Researcher: The target is a putative microplusin from Ixodes: MKALLFTMTALLLCYSSVSLDYCELEYPDLHKWAVCVGLHSSVNLRTRILEVGKTLSCRNFLCTFGKFCLEGSPDMVLPVHFTAERIAELVTLWKECNLGN

The starting nanobody, numbered sequentially along its chain, is: QVQLQESGGGLVQPGGSLRLSCAASGSNFIPYDVGWYRQAPGKQREQVATIKASGRTKYADSVKGRFTISRDNAKNTVYLQMNSLKPEDTAVYYCNALVITDSESGSDSWGQGTQVTVSS

The two are predicted to dock like this:
Amino acid sequence: MKALLFTMTALLLCYSSVSLDYCELEYPDLHKWAVCVGLHSSVNLRTRILEVGKTLSCRNFLCTFGKFCLEGSPDMVLPVHFTAERIAELVTLWKECNLGN
Amino acid sequence: QVQLQESGGGLVQPGGSLRLSCAASGSNFIPYDVGWYRQAPGKQREQVATIKASGRTKYADSVKGRFTISRDNAKNTVYLQMNSLKPEDTAVYYCNALVITDSESGSDSWGQGTQVTVSS
Repeated sequence: MKALLFTMTALLLCYSSVSLDYCELEYPDLHKWAVCVGLHSSVNLRTRILEVGKTLSCRNFLCTFGKFCLEGSPDMVLPVHFTAERIAELVTLWKECNLGN
Repeated sequence: QVQLQESGGGLVQPGGSLRLSCAASGSNFIPYDVGWYRQAPGKQREQVATIKASGRTKYADSVKGRFTISRDNAKNTVYLQMNSLKPEDTAVYYCNALVITDSESGSDSWGQGTQVTVSS
């Protein structure tokens, strides 16, 4: 009983660590978030987003994040492309960009 | 330069079913929000169902439980399964997509429409 409860709790915490869901945004807010990420991301994160975007034939972050939404939910797609450190920065930007709270 | 083509309309008896398709074509685009709308003669166009890139759906109250919207992202195609059709479902059905491209912000794109007629 306790082991099962602990396992469920650990799964919930792991799941919530990739809790930004930009794919649920209405288009104007998705656009705002993509712009905000472009303006405020670190060089490390921005460079990686551009690298991934090139493989997707995207010229801007809106295209890149839009194509991620076609691949699947952010919690499934972001770990494919980004390290945990980069995802943590994206989570910080999600909060700081003040989108449709 | 994204084009939407609806298909699957036709004449059907009450209680029957139809499946509409909306195929999007073009280069390097994202159909972000896609929806089905309908317009009967003399009436305003109304939303029937929408589906986000995420797969989240919404339905008009008049079609809940009878219509199902779905999407196939690999084919850039959105479907509307219409069951238990009623005469009041008679309308031209239009597909609309908010489309993102690599060079432009998103813009609405509309198909030409497909006629659905439900009559005994």

Modeller: All structures and binding changes here are computed predictions, not laboratory measurements.

Researcher: Does swapping L to F at position 98 make the nanobody a weaker binder?

Modeller: Yes, it is predicted to be weaker. Both side chains lie against the target's Y27, so this CDR3 contact doesn't explain the loss. The starting design remains the template, the best so far, on which each candidate is built.

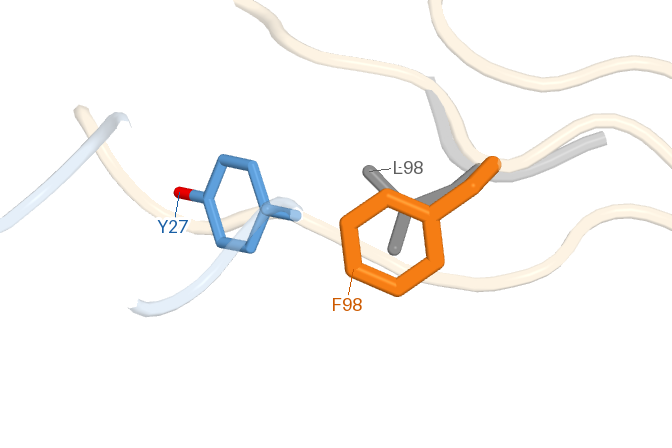
L to F at position 98 beside target Y27, with the old side chain gray, the new one orange and the target blue. These views use one predicted model apiece and draw its polar contacts as dashes; the description keeps to bonds found in a majority of the models.

Researcher: Will the target be bound less tightly after Y to V at position 32 and A to V at position 53?

Modeller: Yes, far less tightly in the prediction, with no reliable binding pose. In the template, Y32 hydrogen-bonds to the backbone of target Y22, C23 and L25 and rests against Y27 and L30, while binder A53 touches target C69. Valine lacks tyrosine's ring and hydroxyl, though either swap could be responsible.

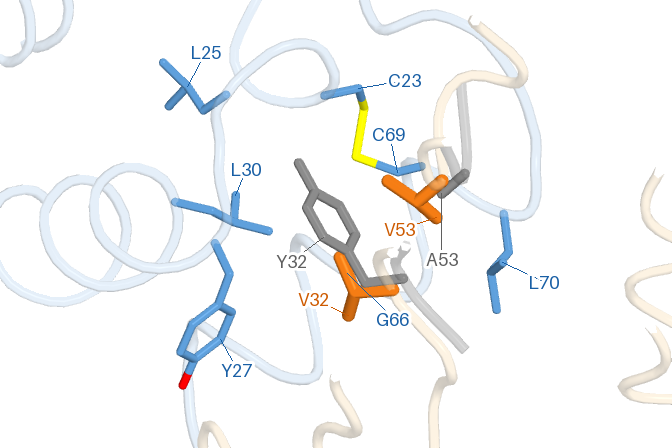
Y to V at position 32 and A to V at position 53, with target C23, Y27, L30 and C69.

Researcher: Could K to F at position 52 with I to V at position 100 give a tighter hold?

Modeller: No, a far looser hold is expected, and the binder's placement becomes uncertain. Phenylalanine cannot replace K52's salt bridge to target E26, and valine shortens a side chain that meets target Y27 and L62. Either could matter.

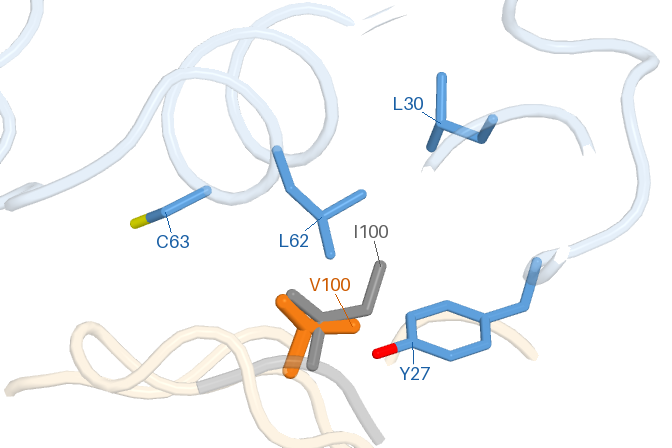
I to V at position 100, near target Y27 and L62.

Researcher: Do I to Q at position 30 and D to W at position 102 weaken binding?

Modeller: Yes, predicted binding is much weaker, with no dependable pose. Binder I30 nestles against the target's helical C63, G66, K67 and L70, which may suit a polar glutamine poorly. Binder D102 pairs with target R59 and makes a backbone hydrogen bond to N60, and tryptophan removes its charge.

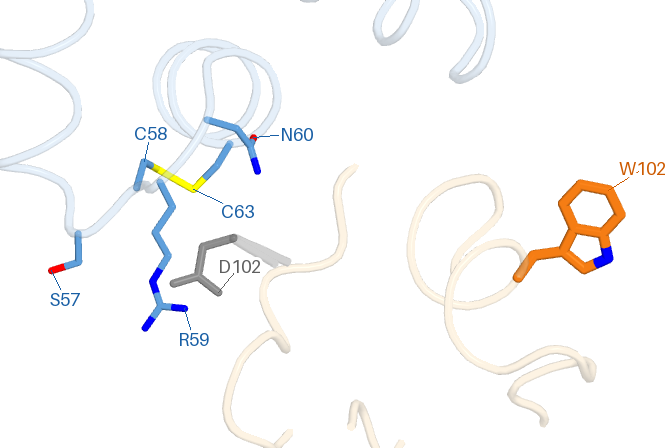
D to W at position 102, laid onto the template's pose near target R59 and N60.

Researcher: Will the target be bound less tightly after A to V at position 53 alone?

Modeller: No, more tightly, as modelled, and this becomes the template. Valine keeps the contact with target C69 and also reaches L70, plausibly burying more nonpolar surface. That points to the loss of binder Y32 as the trouble in the earlier pair.

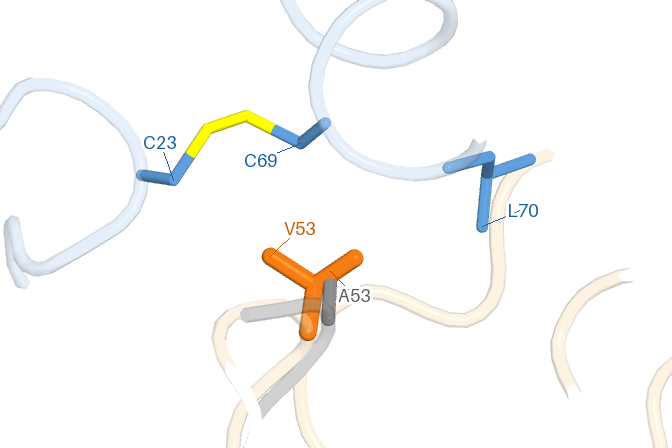
A to V at position 53, with target C23, C69 and L70.

Researcher: Could F to R at position 29 and I to Q at position 100 tighten the hold?

Modeller: No, the computed hold is far looser, and no convincing pose emerges. Binder F29 only grazes target K67 and L70, while I100 sits against target Y27 and L62. Both lose their hydrophobic character, so the blame can't be divided.

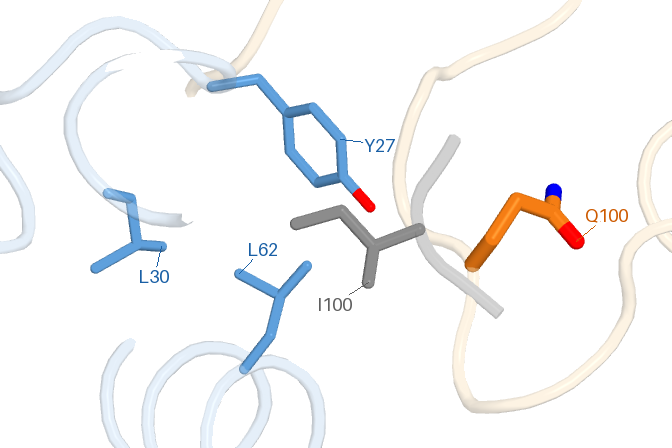
I to Q at position 100, with target Y27, L30 and L62.

Researcher: Do S to I at position 103 and S to G at position 105 make a weaker binder?

Modeller: No, a stronger one is predicted, and both swaps join the template. Position 103 has no consistent target contact either way. Binder S105 brushes target Y27, glycine brushes L62 too, and binder D102 now meets target C63. CDR3 may settle differently, but these light contacts explain little.

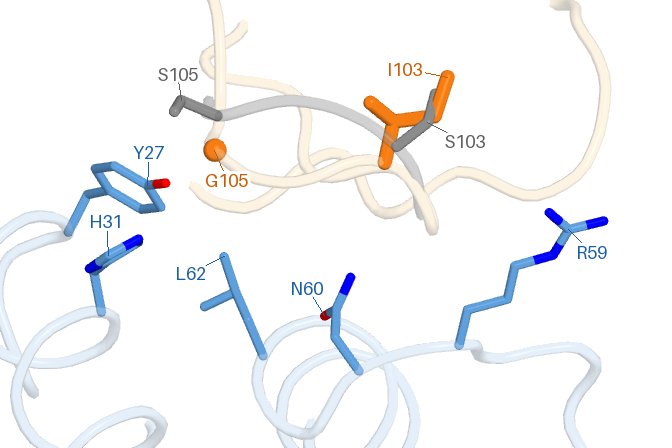
S to G at position 105 and S to I at position 103, with target Y27, R59, N60 and L62.

Researcher: Will binding be less tight after D to A at position 33 and V to S at position 53?

Modeller: Yes, it is expected to be far less tight, with the pose unresolved. Alanine removes a negative charge near target E26, which should ease repulsion, while serine puts a hydroxyl where valine covers target C69 and L70. Losing valine is a plausible cause, but it isn't isolated.

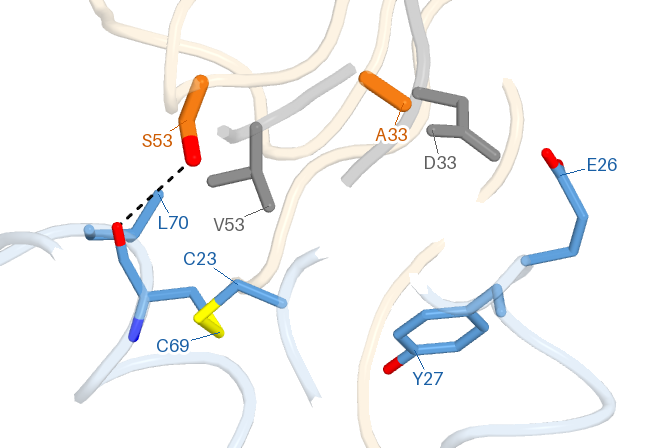
V to S at position 53 and D to A at position 33, with target E26, C69 and L70.

Researcher: Could R to S at position 56 give a tighter hold?

Modeller: No, the predicted hold stays similar, so the template keeps R56. Its packing and salt bridge with target E24 give way to a hydrogen bond, and binder Y32 loses its bond to target C23. This salt bridge seems dispensable.

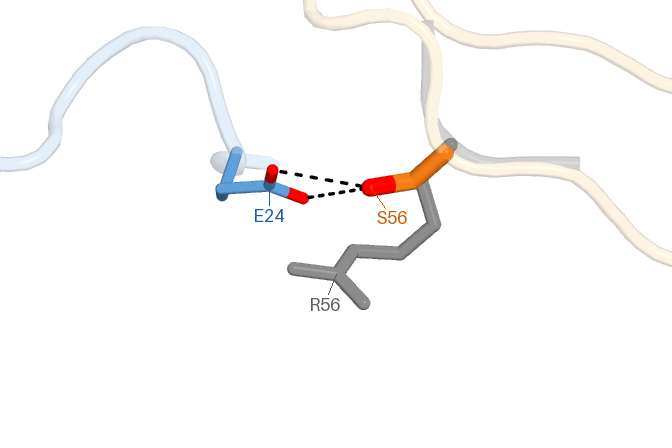
R to S at position 56, beside target E24.

Researcher: Do D to E at position 33 and S to R at position 54 weaken binding?

Modeller: No, modelled binding is stronger, and both are carried forward. Binder S54 touches target C23 and hydrogen-bonds to E24. Arginine instead stretches across target C23, C69 and G72 and bonds to C69's backbone. Binder E33 still sits near the like-charged target E26, while binder K52 and D102 lose packing with target E24 and C63, respectively. Arginine's reach may explain the gain, though E33 could contribute.

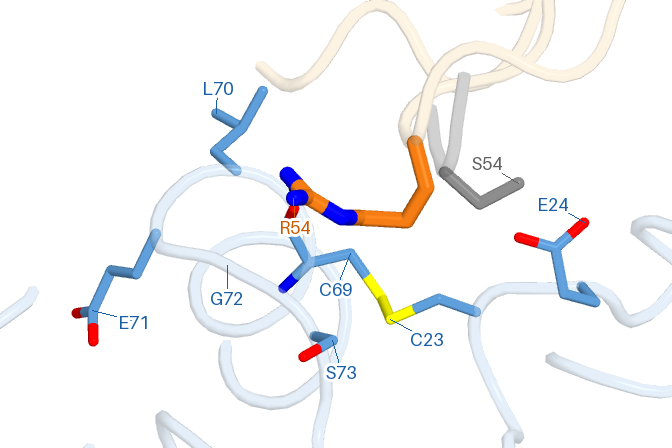
S to R at position 54, with target C23, E24, C69 and G72.

Researcher: Will the target be bound less tightly after R to S at position 54 and I to S at position 103?

Modeller: Yes, less tightly, by prediction. Binder S54 regains its bond to target E24 but gives up C69 and G72. Binder K52 gains packing against target E24 and E26 but loses a hydrogen bond to L25's backbone. Position 103 only skims the target either way, so position 54 seems the likelier cause.

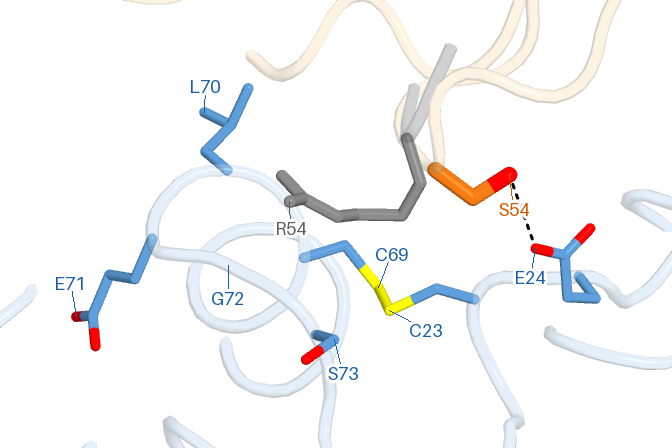
R to S at position 54, with target C23, E24, C69 and G72.

Researcher: Could F to R at position 29 alone tighten the hold?

Modeller: No, a much looser hold is predicted. Phenylalanine's faint contacts with target K67 and L70 vanish. Binder N28 also loses its hydrogen bonds to target S57 and K67, and binder I30 leaves target C63, although binder D102 and E104 gain packing with target R59 and H31. F29 may therefore shape CDR1 for its neighbours, and its loss could explain the earlier pairing with Q100.

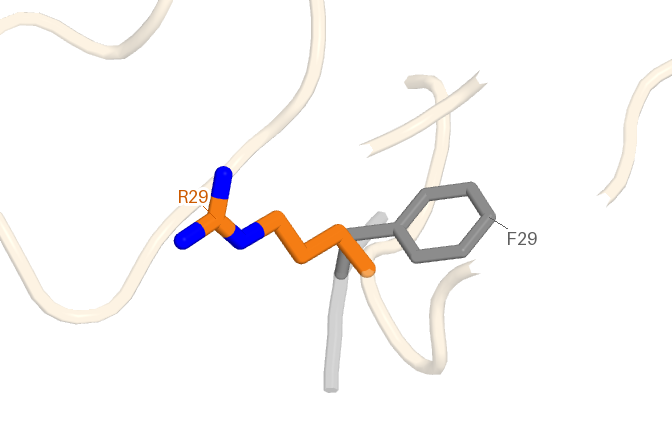
F to R at position 29, with no target residue close enough to draw.

Researcher: Do P to L at position 31 and R to S at position 54 make a weaker binder?

Modeller: Yes, a weaker one is expected. Neither residue at position 31 has a lasting target contact. Binder S54 again trades target C69 and G72 for E24, and binder K52 loses its bond to target L25. The repetition supports arginine's value without proving it.

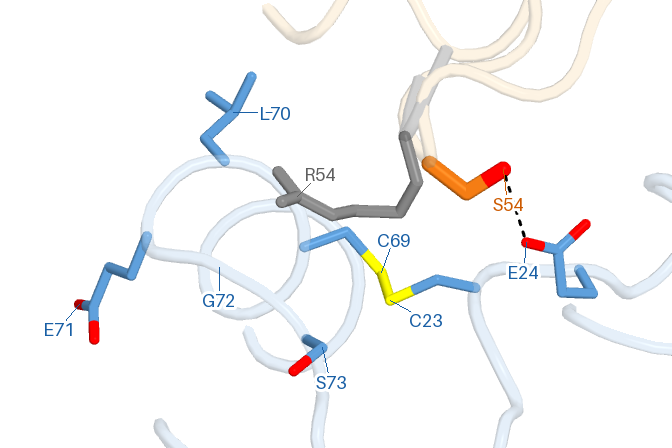
R to S at position 54, near target C23, E24, C69 and G72.

Researcher: Will binding be less tight after R to K at position 54 and G to D at position 106?

Modeller: Yes, far less tight, as computed. Lysine still spans target C23, C69 and G72 but lacks the bond to C69's backbone. Binder G106 bonds to target Y27 through its backbone, whereas aspartate both hydrogen-bonds to Y27 and presses against it. The lost bond or a charge crowding that ring could be responsible.

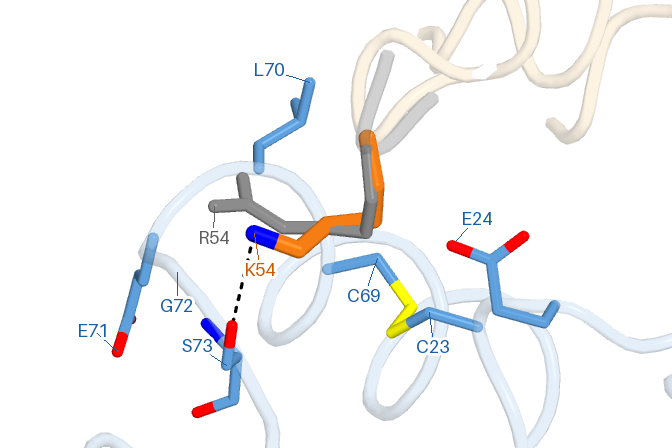
R to K at position 54, with target C23, C69 and G72.

Researcher: Could Y to R at position 32 and D to G at position 102 give a tighter hold?

Modeller: No, the modelled hold is far looser, with no trustworthy pose. Arginine puts a charge where tyrosine's ring meets target Y27 and L30, and glycine forfeits the salt bridge to target R59. Both may hurt.

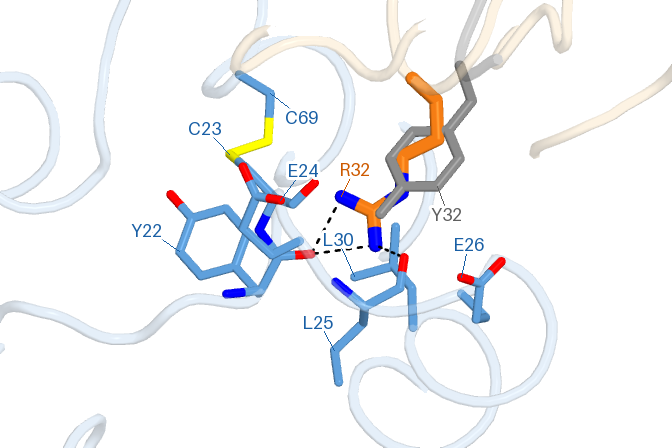
Y to R at position 32, with target C23, L25 and L30.

Researcher: Does Y to D at position 32 weaken binding?

Modeller: Yes, predicted binding is far weaker, and the binder can't be placed reliably. Aspartate is probably too short to reproduce tyrosine's bonds to the backbone of target C23 and L25, and too polar for Y27 and L30.

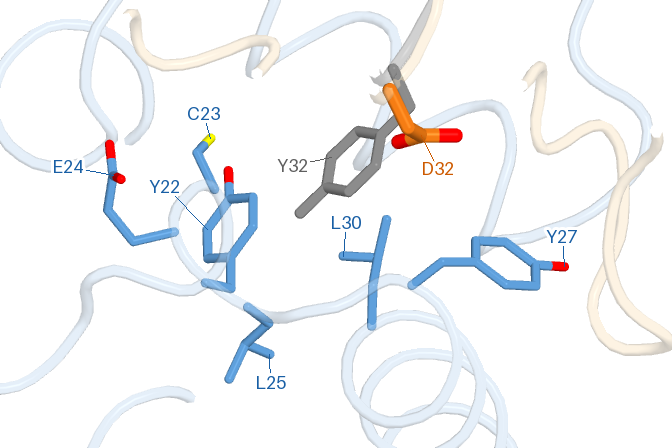
Y to D at position 32, laid onto the template's pose near target C23, L25, Y27 and L30.

Researcher: Which candidate is best overall?

Modeller: The template carrying E33, V53, R54, I103 and G105, which has a confidently modelled interface and is predicted to bind far better than the start: QVQLQESGGGLVQPGGSLRLSCAASGSNFIPYEVGWYRQAPGKQREQVATIKVRGRTKYADSVKGRFTISRDNAKNTVYLQMNSLKPEDTAVYYCNALVITDIEGGSDSWGQGTQVTVSS

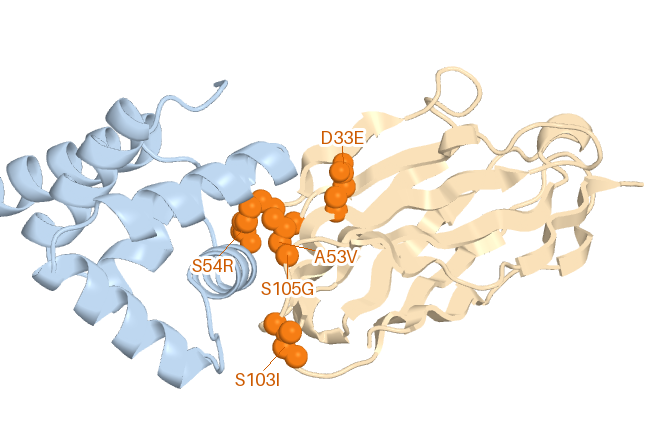
The final complex, with the target pale blue, the binder pale orange and side chains that differ from the start as orange spheres.

Researcher: What does this target want from a binder?

Modeller: The predictions favor hydrophobic packing combined with hydrogen bonds to the target's backbone. Single swaps support the binder's Y32 for its ring and hydroxyl, V53 against target C69 and L70, leucine over phenylalanine at 98, and F29, probably as a brace for CDR1.

Paired swaps suggest, less firmly, arginine at 54, isoleucines at 30 and 100, glycine at 106, and K52 and D102 opposite target E26 and R59. Binder position 56 tolerates serine. Above all, the predictions favor keeping charge out of positions 29 and 32, and caution in putting polar side chains at 30, 53 or 100.